# Editing a nanobody against a Giardia ARF GAP

The target was an ARF GAP from Giardia intestinalis, of a family that stimulates GTP hydrolysis by ARF proteins.

Target sequence: MESDPLRNRLLAAQKATGTTCFDCGAKNPTWASIKLGIFLCMSCAGRHRSYGTHISFVRSLTLDKWTEDQVQLVEVGGNDSLLQYLQQEGISRPLQYQQTDLSSYRELLQERAAASYRNADPQKQSSSASSGSKAQPQAVVNTMVEDSPYRRTLGKIVRLE

Starting nanobody: EVQLVESGGGLVQAGDSLRLSCTASGRIPSDSLLAWFRQAPGKEREFVSVIDPKYDMTDYADSVRGRFSISADSAKNTVYLQMNSLKPEDTAVYYCAVARPGNVDLADLDILVDHWGQGTQVTVSS

The site on the target combined a helical stretch from Met42 to Ser50, Trp31 on a strand, and loops bearing Cys24, Lys27, Asn28, Thr30, Thr62 and Leu63. Numbering is sequential along each chain and follows no antibody scheme.

Each candidate was made from the best design so far, the incumbent, and compared with it. All structures and binding effects were computed, and none was tested experimentally.

## 1. Val50Lys, Asp52Trp, Pro101Gly

In CDR2, Val50 rested against target Met42, which Asp52 grazed; Pro101 in CDR3 had no lasting contact. The calculation strongly disfavored this candidate, and no reliable pose emerged. A charge and a bulky ring may have been poor neighbors for the nonpolar methionine.

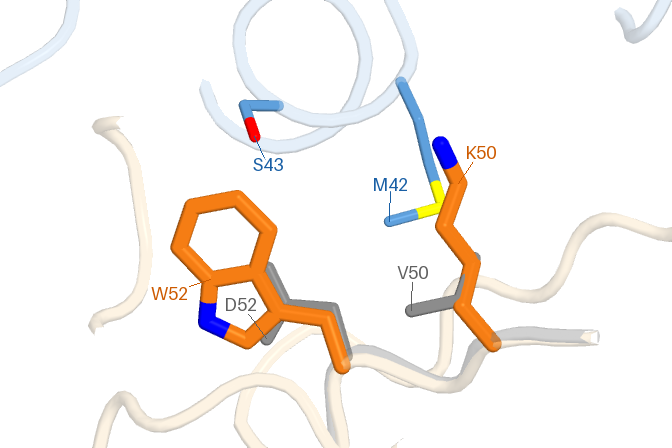
Val50Lys and Asp52Trp overlaid on the earlier pose near target Met42 and Ser43, with old side chains gray, new ones orange and target residues blue. These views use one predicted model apiece and draw its polar contacts as dashes; some don't hold up in repeat predictions, and the text doesn't count them.

## 2. Leu33Tyr, Pro101Ile, Gly102His

Leu33 in CDR1 lay against target Met42, Pro101 had no steady partner, and Gly102 brushed target Ser43. A much weaker binder was expected, with no credible placement. All three side chains grew, so crowding was plausible.

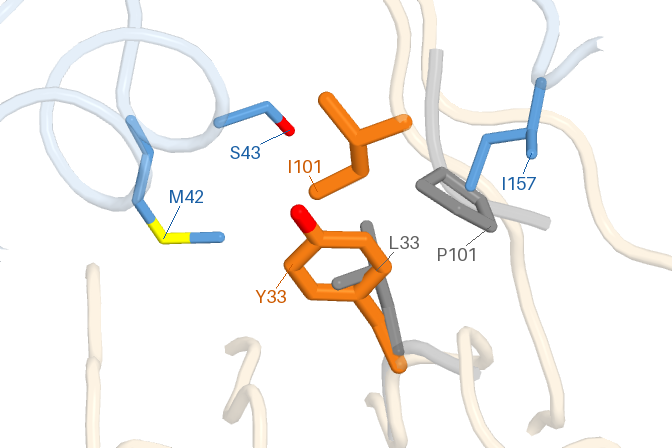
Leu33Tyr and Pro101Ile overlaid on the earlier pose near target Met42 and Ser43.

## 3. Leu33Met, Tyr55Phe, Val104Ala

Leu33 contacted target Met42, Tyr55 in CDR2 covered target Gly46 and Arg47, and Val104 in CDR3 skimmed target Ala26. The calculation favored this candidate, which became the incumbent.

The pose shifted. Phe55 lay on target Gly46 and Arg49, with a backbone hydrogen bond to the latter, while Met33 and Ala104 touched only lightly. Binder Asp59 gained a hydrogen bond to target Trp31 and Gly102 a backbone bond to target Ser43, though Asp105 lost target Asn28. The trimmed side chains may have allowed better seating, but no single edit could be credited.

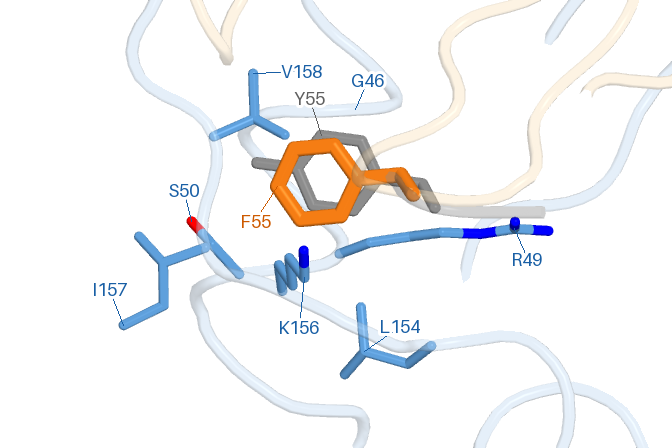
Tyr55Phe near target Gly46, Arg49 and Ser50.

## 4. Val50Trp, Arg100Lys, Pro101Arg

Val50 sat against target Met42; Arg100 and Pro101 held no steady contacts. This combination was heavily disfavored by the calculation and lacked a dependable pose. Tryptophan may have been too large, or losing proline may have loosened CDR3.

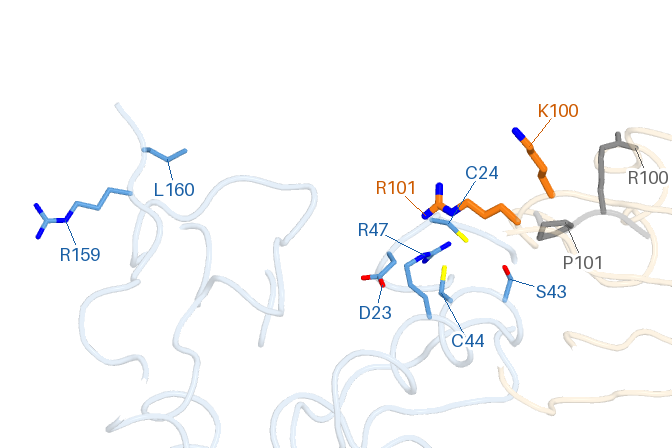
Pro101Arg and Arg100Lys near target Cys24, Ser43 and Arg47.

## 5. Gly102Ser

Gly102 hydrogen-bonded through its backbone to target Ser43. Serine alone was expected to make a far weaker binder, with no convincing pose. Glycine takes little room and permits unusual backbone angles, and the loop probably needed one of those properties.

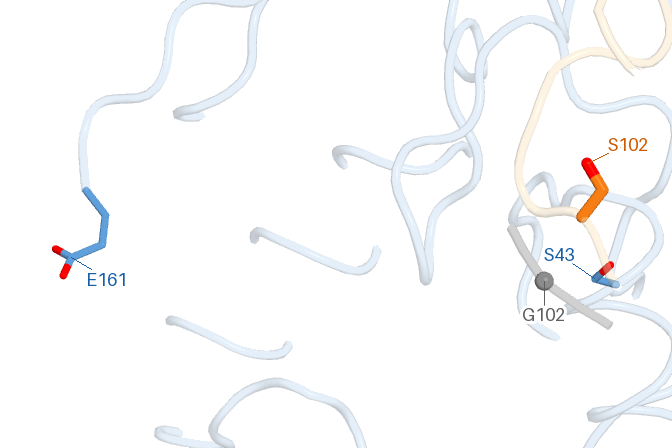
Gly102Ser near target Ser43 and Glu161.

## 6. Arg100Tyr

Arg100 in CDR3 had no persistent target partner. The calculation sharply disfavored tyrosine and could not place the binder reliably. Contacts did not explain this; arginine may have supported the loop's shape.

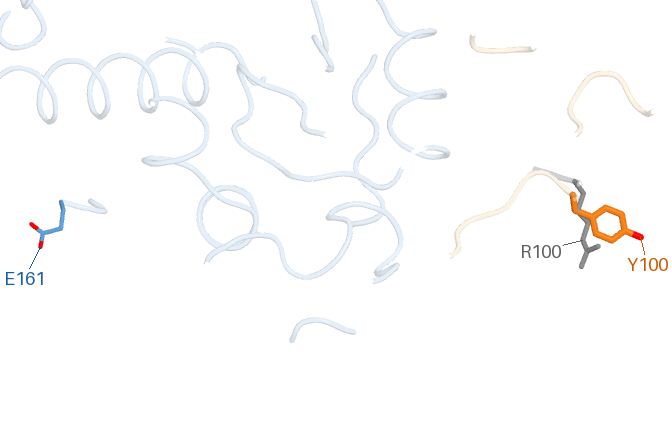
Arg100Tyr near target Glu161.

## 7. Asp59Gly, Gly102Ile, Leu106Ile

Asp59 in CDR2 hydrogen-bonded to target Thr30 and Trp31, Gly102 bonded to target Ser43, and Leu106 in CDR3 grazed target Thr30. The candidate was expected to bind much more weakly, and its pose was unresolved. Replacing Gly102 may have sufficed, and the aspartate's bonding group was gone too.

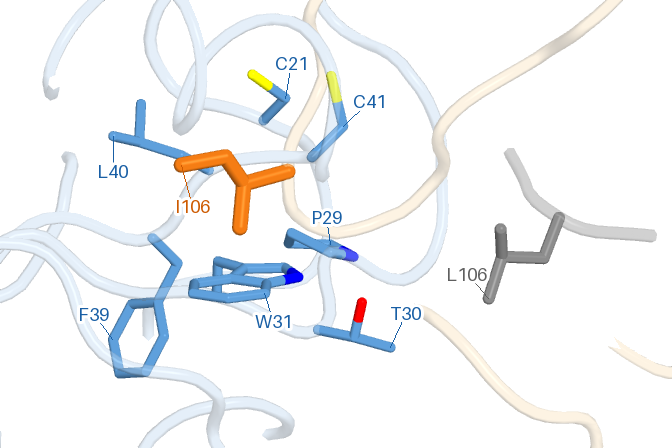
Leu106Ile overlaid on the earlier pose near target Thr30 and Trp31.

## 8. Lys54Asn, Phe55Tyr, Asp59Thr

Lys54 in CDR2 had no stable contact, Phe55 covered target Gly46 and Arg49, and Asp59 bonded to target Thr30 and Trp31. Strongly disfavored by the calculation, this candidate had no trustworthy pose. Tyr55 had been accommodated at the start, which cast some suspicion on the loss of aspartate.

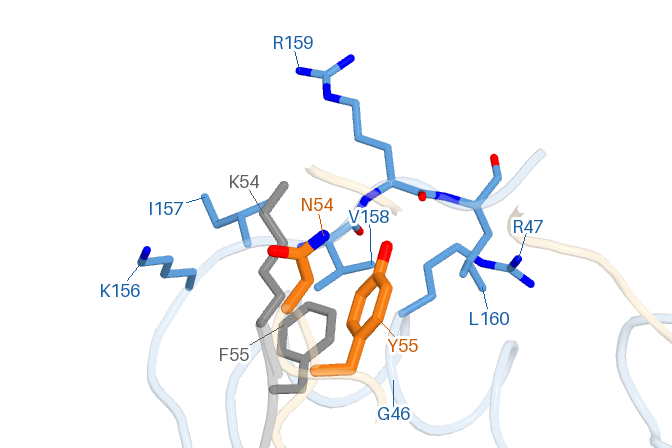
Phe55Tyr and Lys54Asn overlaid on the earlier pose near target Gly46 and Arg47.

## 9. Met33Glu, Thr58Trp, Arg100Tyr

Met33 brushed target Met42 and Ser43, Thr58 in CDR2 brushed target Trp31, Met42 and Leu63, and Arg100 had no regular partner. A far weaker binder was expected, with no clear placement. Arg100Tyr had done as much alone, so the other edits could not be judged.

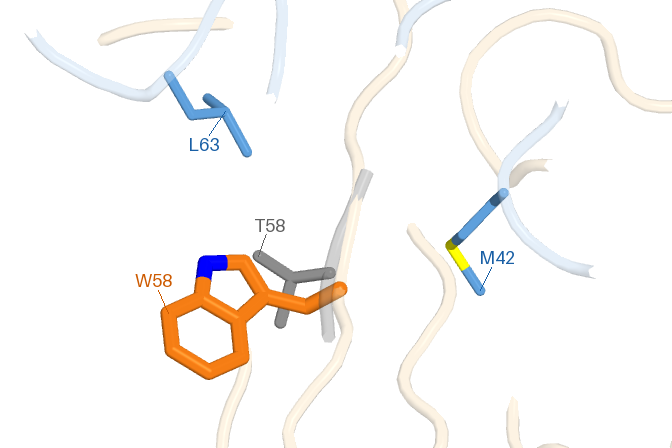
Thr58Trp overlaid on the earlier pose near target Met42 and Leu63.

## 10. Met33Ser, Met57Tyr, Asp105Tyr

Met33 lightly touched target Met42 and Ser43. Met57 in CDR2 nestled among target Trp31, Met42, Ala45, Gly46 and Arg49, and Asp105 in CDR3 leaned on target Lys27. The calculation heavily disfavored the set and found no reliable pose. A rigid ring perhaps could not fill the space that flexible Met57 occupied.

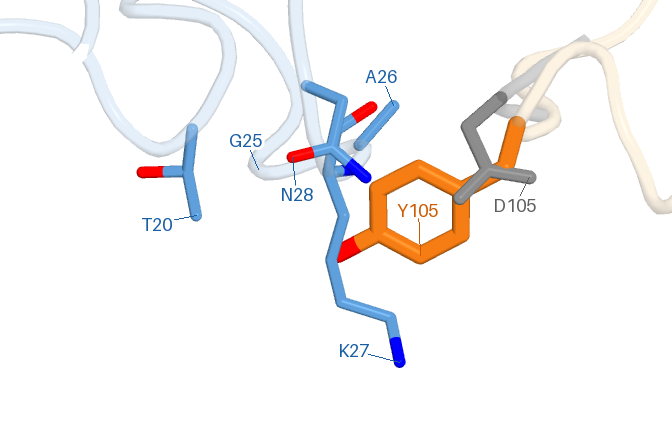
Asp105Tyr overlaid on the earlier pose near target Lys27 and Asn28.

## 11. Asn103Ser

Asn103 in CDR3 rested on target Cys24. With serine, the candidate was expected to be a stronger binder, and it became the incumbent. Ser103 kept that contact while the pose shifted. No new bond explained the gain, though a smaller polar side chain may have fitted more easily.

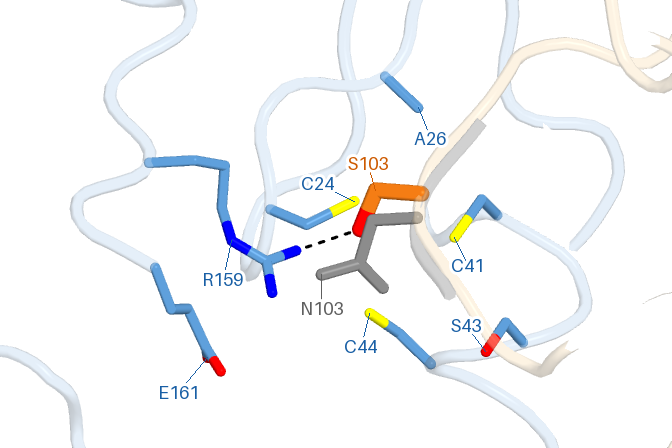
Asn103Ser near target Cys24, Ala26 and Ser43.

## 12. Ile51Tyr, Asp56Pro, Asp105Tyr

In CDR2, Ile51 skimmed target Met42 and Asp56 skimmed target Arg49; Asp105 contacted target Lys27. These edits were strongly disfavored by the calculation, leaving the pose uncertain. Proline may have distorted CDR2, although Tyr105 was again a suspect.

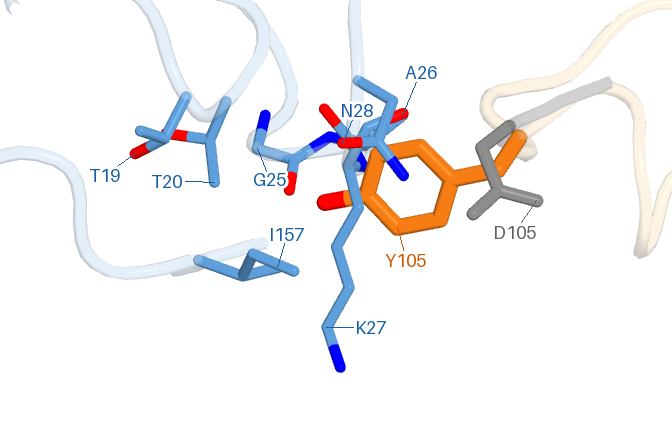
Asp105Tyr overlaid on the earlier pose near target Ala26, Lys27 and Asn28.

## 13. Phe55Ser, Asp56Gln, Ser103Glu

Phe55 lay over target Gly46 and Arg49, Asp56 grazed that arginine, and Ser103 met target Cys24. The expectation was a much weaker binder, without a credible pose. Losing the ring probably sacrificed packing, and glutamate may have crowded the cysteine.

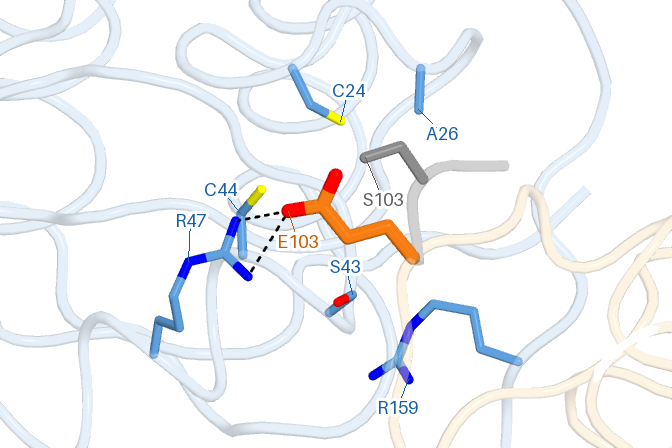
Ser103Glu near target Cys24, Ser43 and Arg47.

## 14. Asp52Ser, Asp105Gln, Ile111Thr

Asp52 brushed target Met42, Asp105 rested on target Lys27, and Ile111 in CDR3 had no lasting contact. The calculation strongly favored this candidate, making it the incumbent.

The pose shifted, and Gln105 kept target Lys27 while restoring a hydrogen bond to target Asn28. Ser52 still only brushed the methionine, and Thr111 had no steady partner. Glutamine's longer reach may have helped, as may removing a charge beside the nonpolar methionine, but the edits were not tested separately.

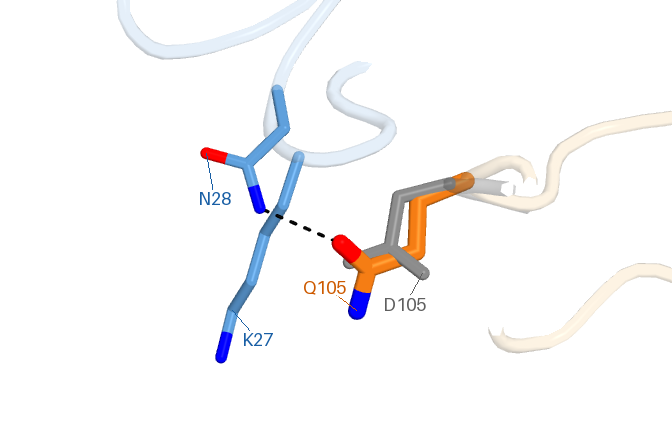
Asp105Gln near target Lys27 and Asn28.

## 15. Asp59Glu

Asp59 hydrogen-bonded to target Thr30 and Trp31. Glutamate was expected to give a weaker binder. It kept both bonds and added packing against target Trp31 and Met42, so more contact did not mean a better design. The extra methylene may have strained the bonding geometry.

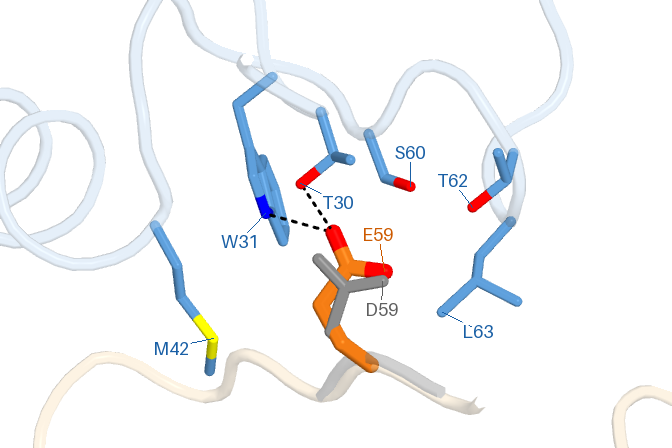
Asp59Glu near target Thr30, Trp31 and Met42.

## 16. Ile51Leu, Asp59Gln, Leu106Phe

Ile51 grazed target Met42, Asp59 bonded to target Thr30 and Trp31, and Leu106 grazed the threonine. The calculation sharply disfavored the trio and gave no dependable pose. Glutamine had glutamate's extra length without its charge, a possible cause alongside the bulkier Phe106.

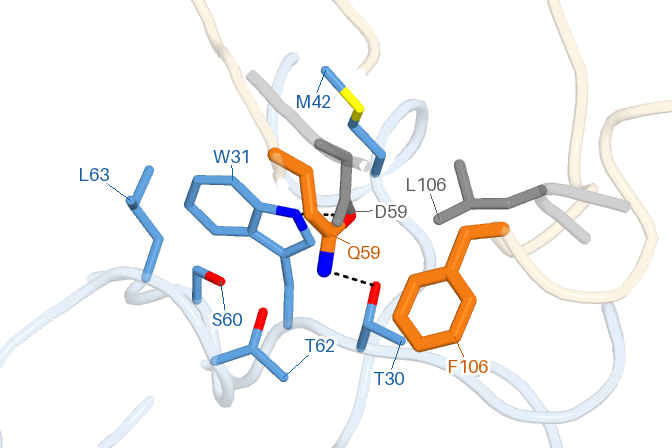
Asp59Gln and Leu106Phe near target Thr30 and Trp31.

## 17. Asp56Tyr, Met57Ser, Ala104Ile

Asp56 now had a backbone hydrogen bond to target Arg49, Met57 lay between target Trp31 and the helix, and Ala104 skimmed target Ala26 and Cys41. A far weaker binder was expected, and no convincing pose appeared. Serine probably left much of the methionine's space empty.

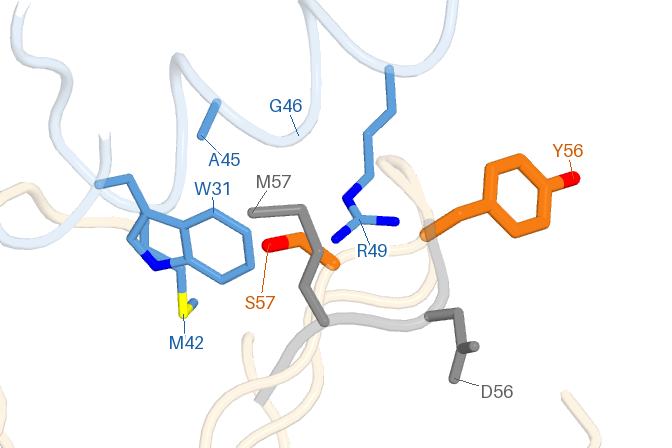
Met57Ser and Asp56Tyr near target Trp31, Met42 and Arg49.

## 18. Phe55Tyr, Asp56Gly, Ser103Asn

Phe55 covered target Gly46, Arg49 and Ser50, Asp56 bonded to that arginine, and Ser103 touched target Cys24. This candidate was heavily disfavored by the calculation and could not be placed reliably. Two edits restored starting residues, perhaps undoing earlier gains, while glycine may have loosened CDR2.

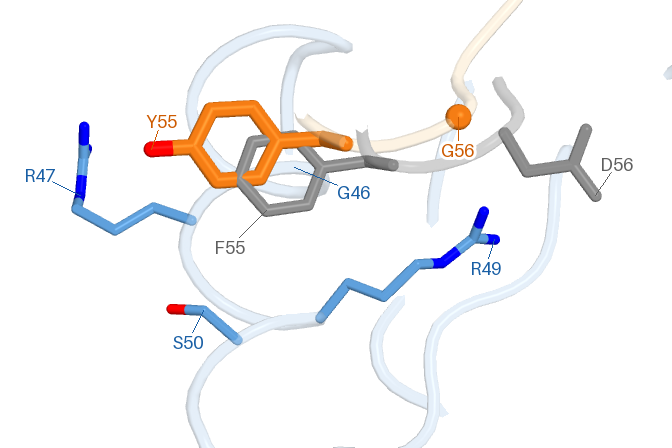
Phe55Tyr and Asp56Gly near target Gly46, Arg49 and Ser50.

## What the predictions favored

Candidate 14 was the best overall, carrying Leu33Met, Asp52Ser, Tyr55Phe, Asn103Ser, Val104Ala, Asp105Gln and Ile111Thr. Its interface was confidently modeled, and it was expected to be a much stronger binder than the starting nanobody.

Final sequence: EVQLVESGGGLVQAGDSLRLSCTASGRIPSDSMLAWFRQAPGKEREFVSVISPKFDMTDYADSVRGRFSISADSAKNTVYLQMNSLKPEDTAVYYCAVARPGSAQLADLDTLVDHWGQGTQVTVSS

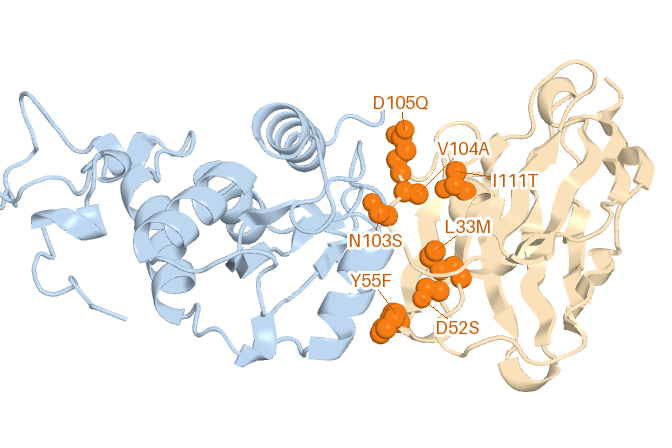
The final complex, with the target pale blue, the binder pale orange and side chains that differ from the start as orange spheres.

The predictions favored nonpolar CDR2 side chains against the target helix: compact Val50 on Met42, aromatic Phe55 over Gly46, Arg49 and Ser50, and flexible Met57 reaching Trp31. The binder's short, acidic Asp59 suited target Thr30 and Trp31, while framework Tyr60 and Arg65 lay against target Leu63.

In CDR3, they favored Gly102 beside target Ser43, small Ser103 on target Cys24, and a set of edits that placed polar Gln105 at target Lys27 and Asn28. Backbone hydrogen bonds from binder positions 55, 56 and 102 completed the interface.

The clearest edits to avoid were Gly102Ser, Arg100Tyr and Asp59Glu, each disfavored alone. Replacing Val50, Met57 or Pro101, or putting tyrosine at binder position 105, also looked risky, though that evidence came only from combined edits.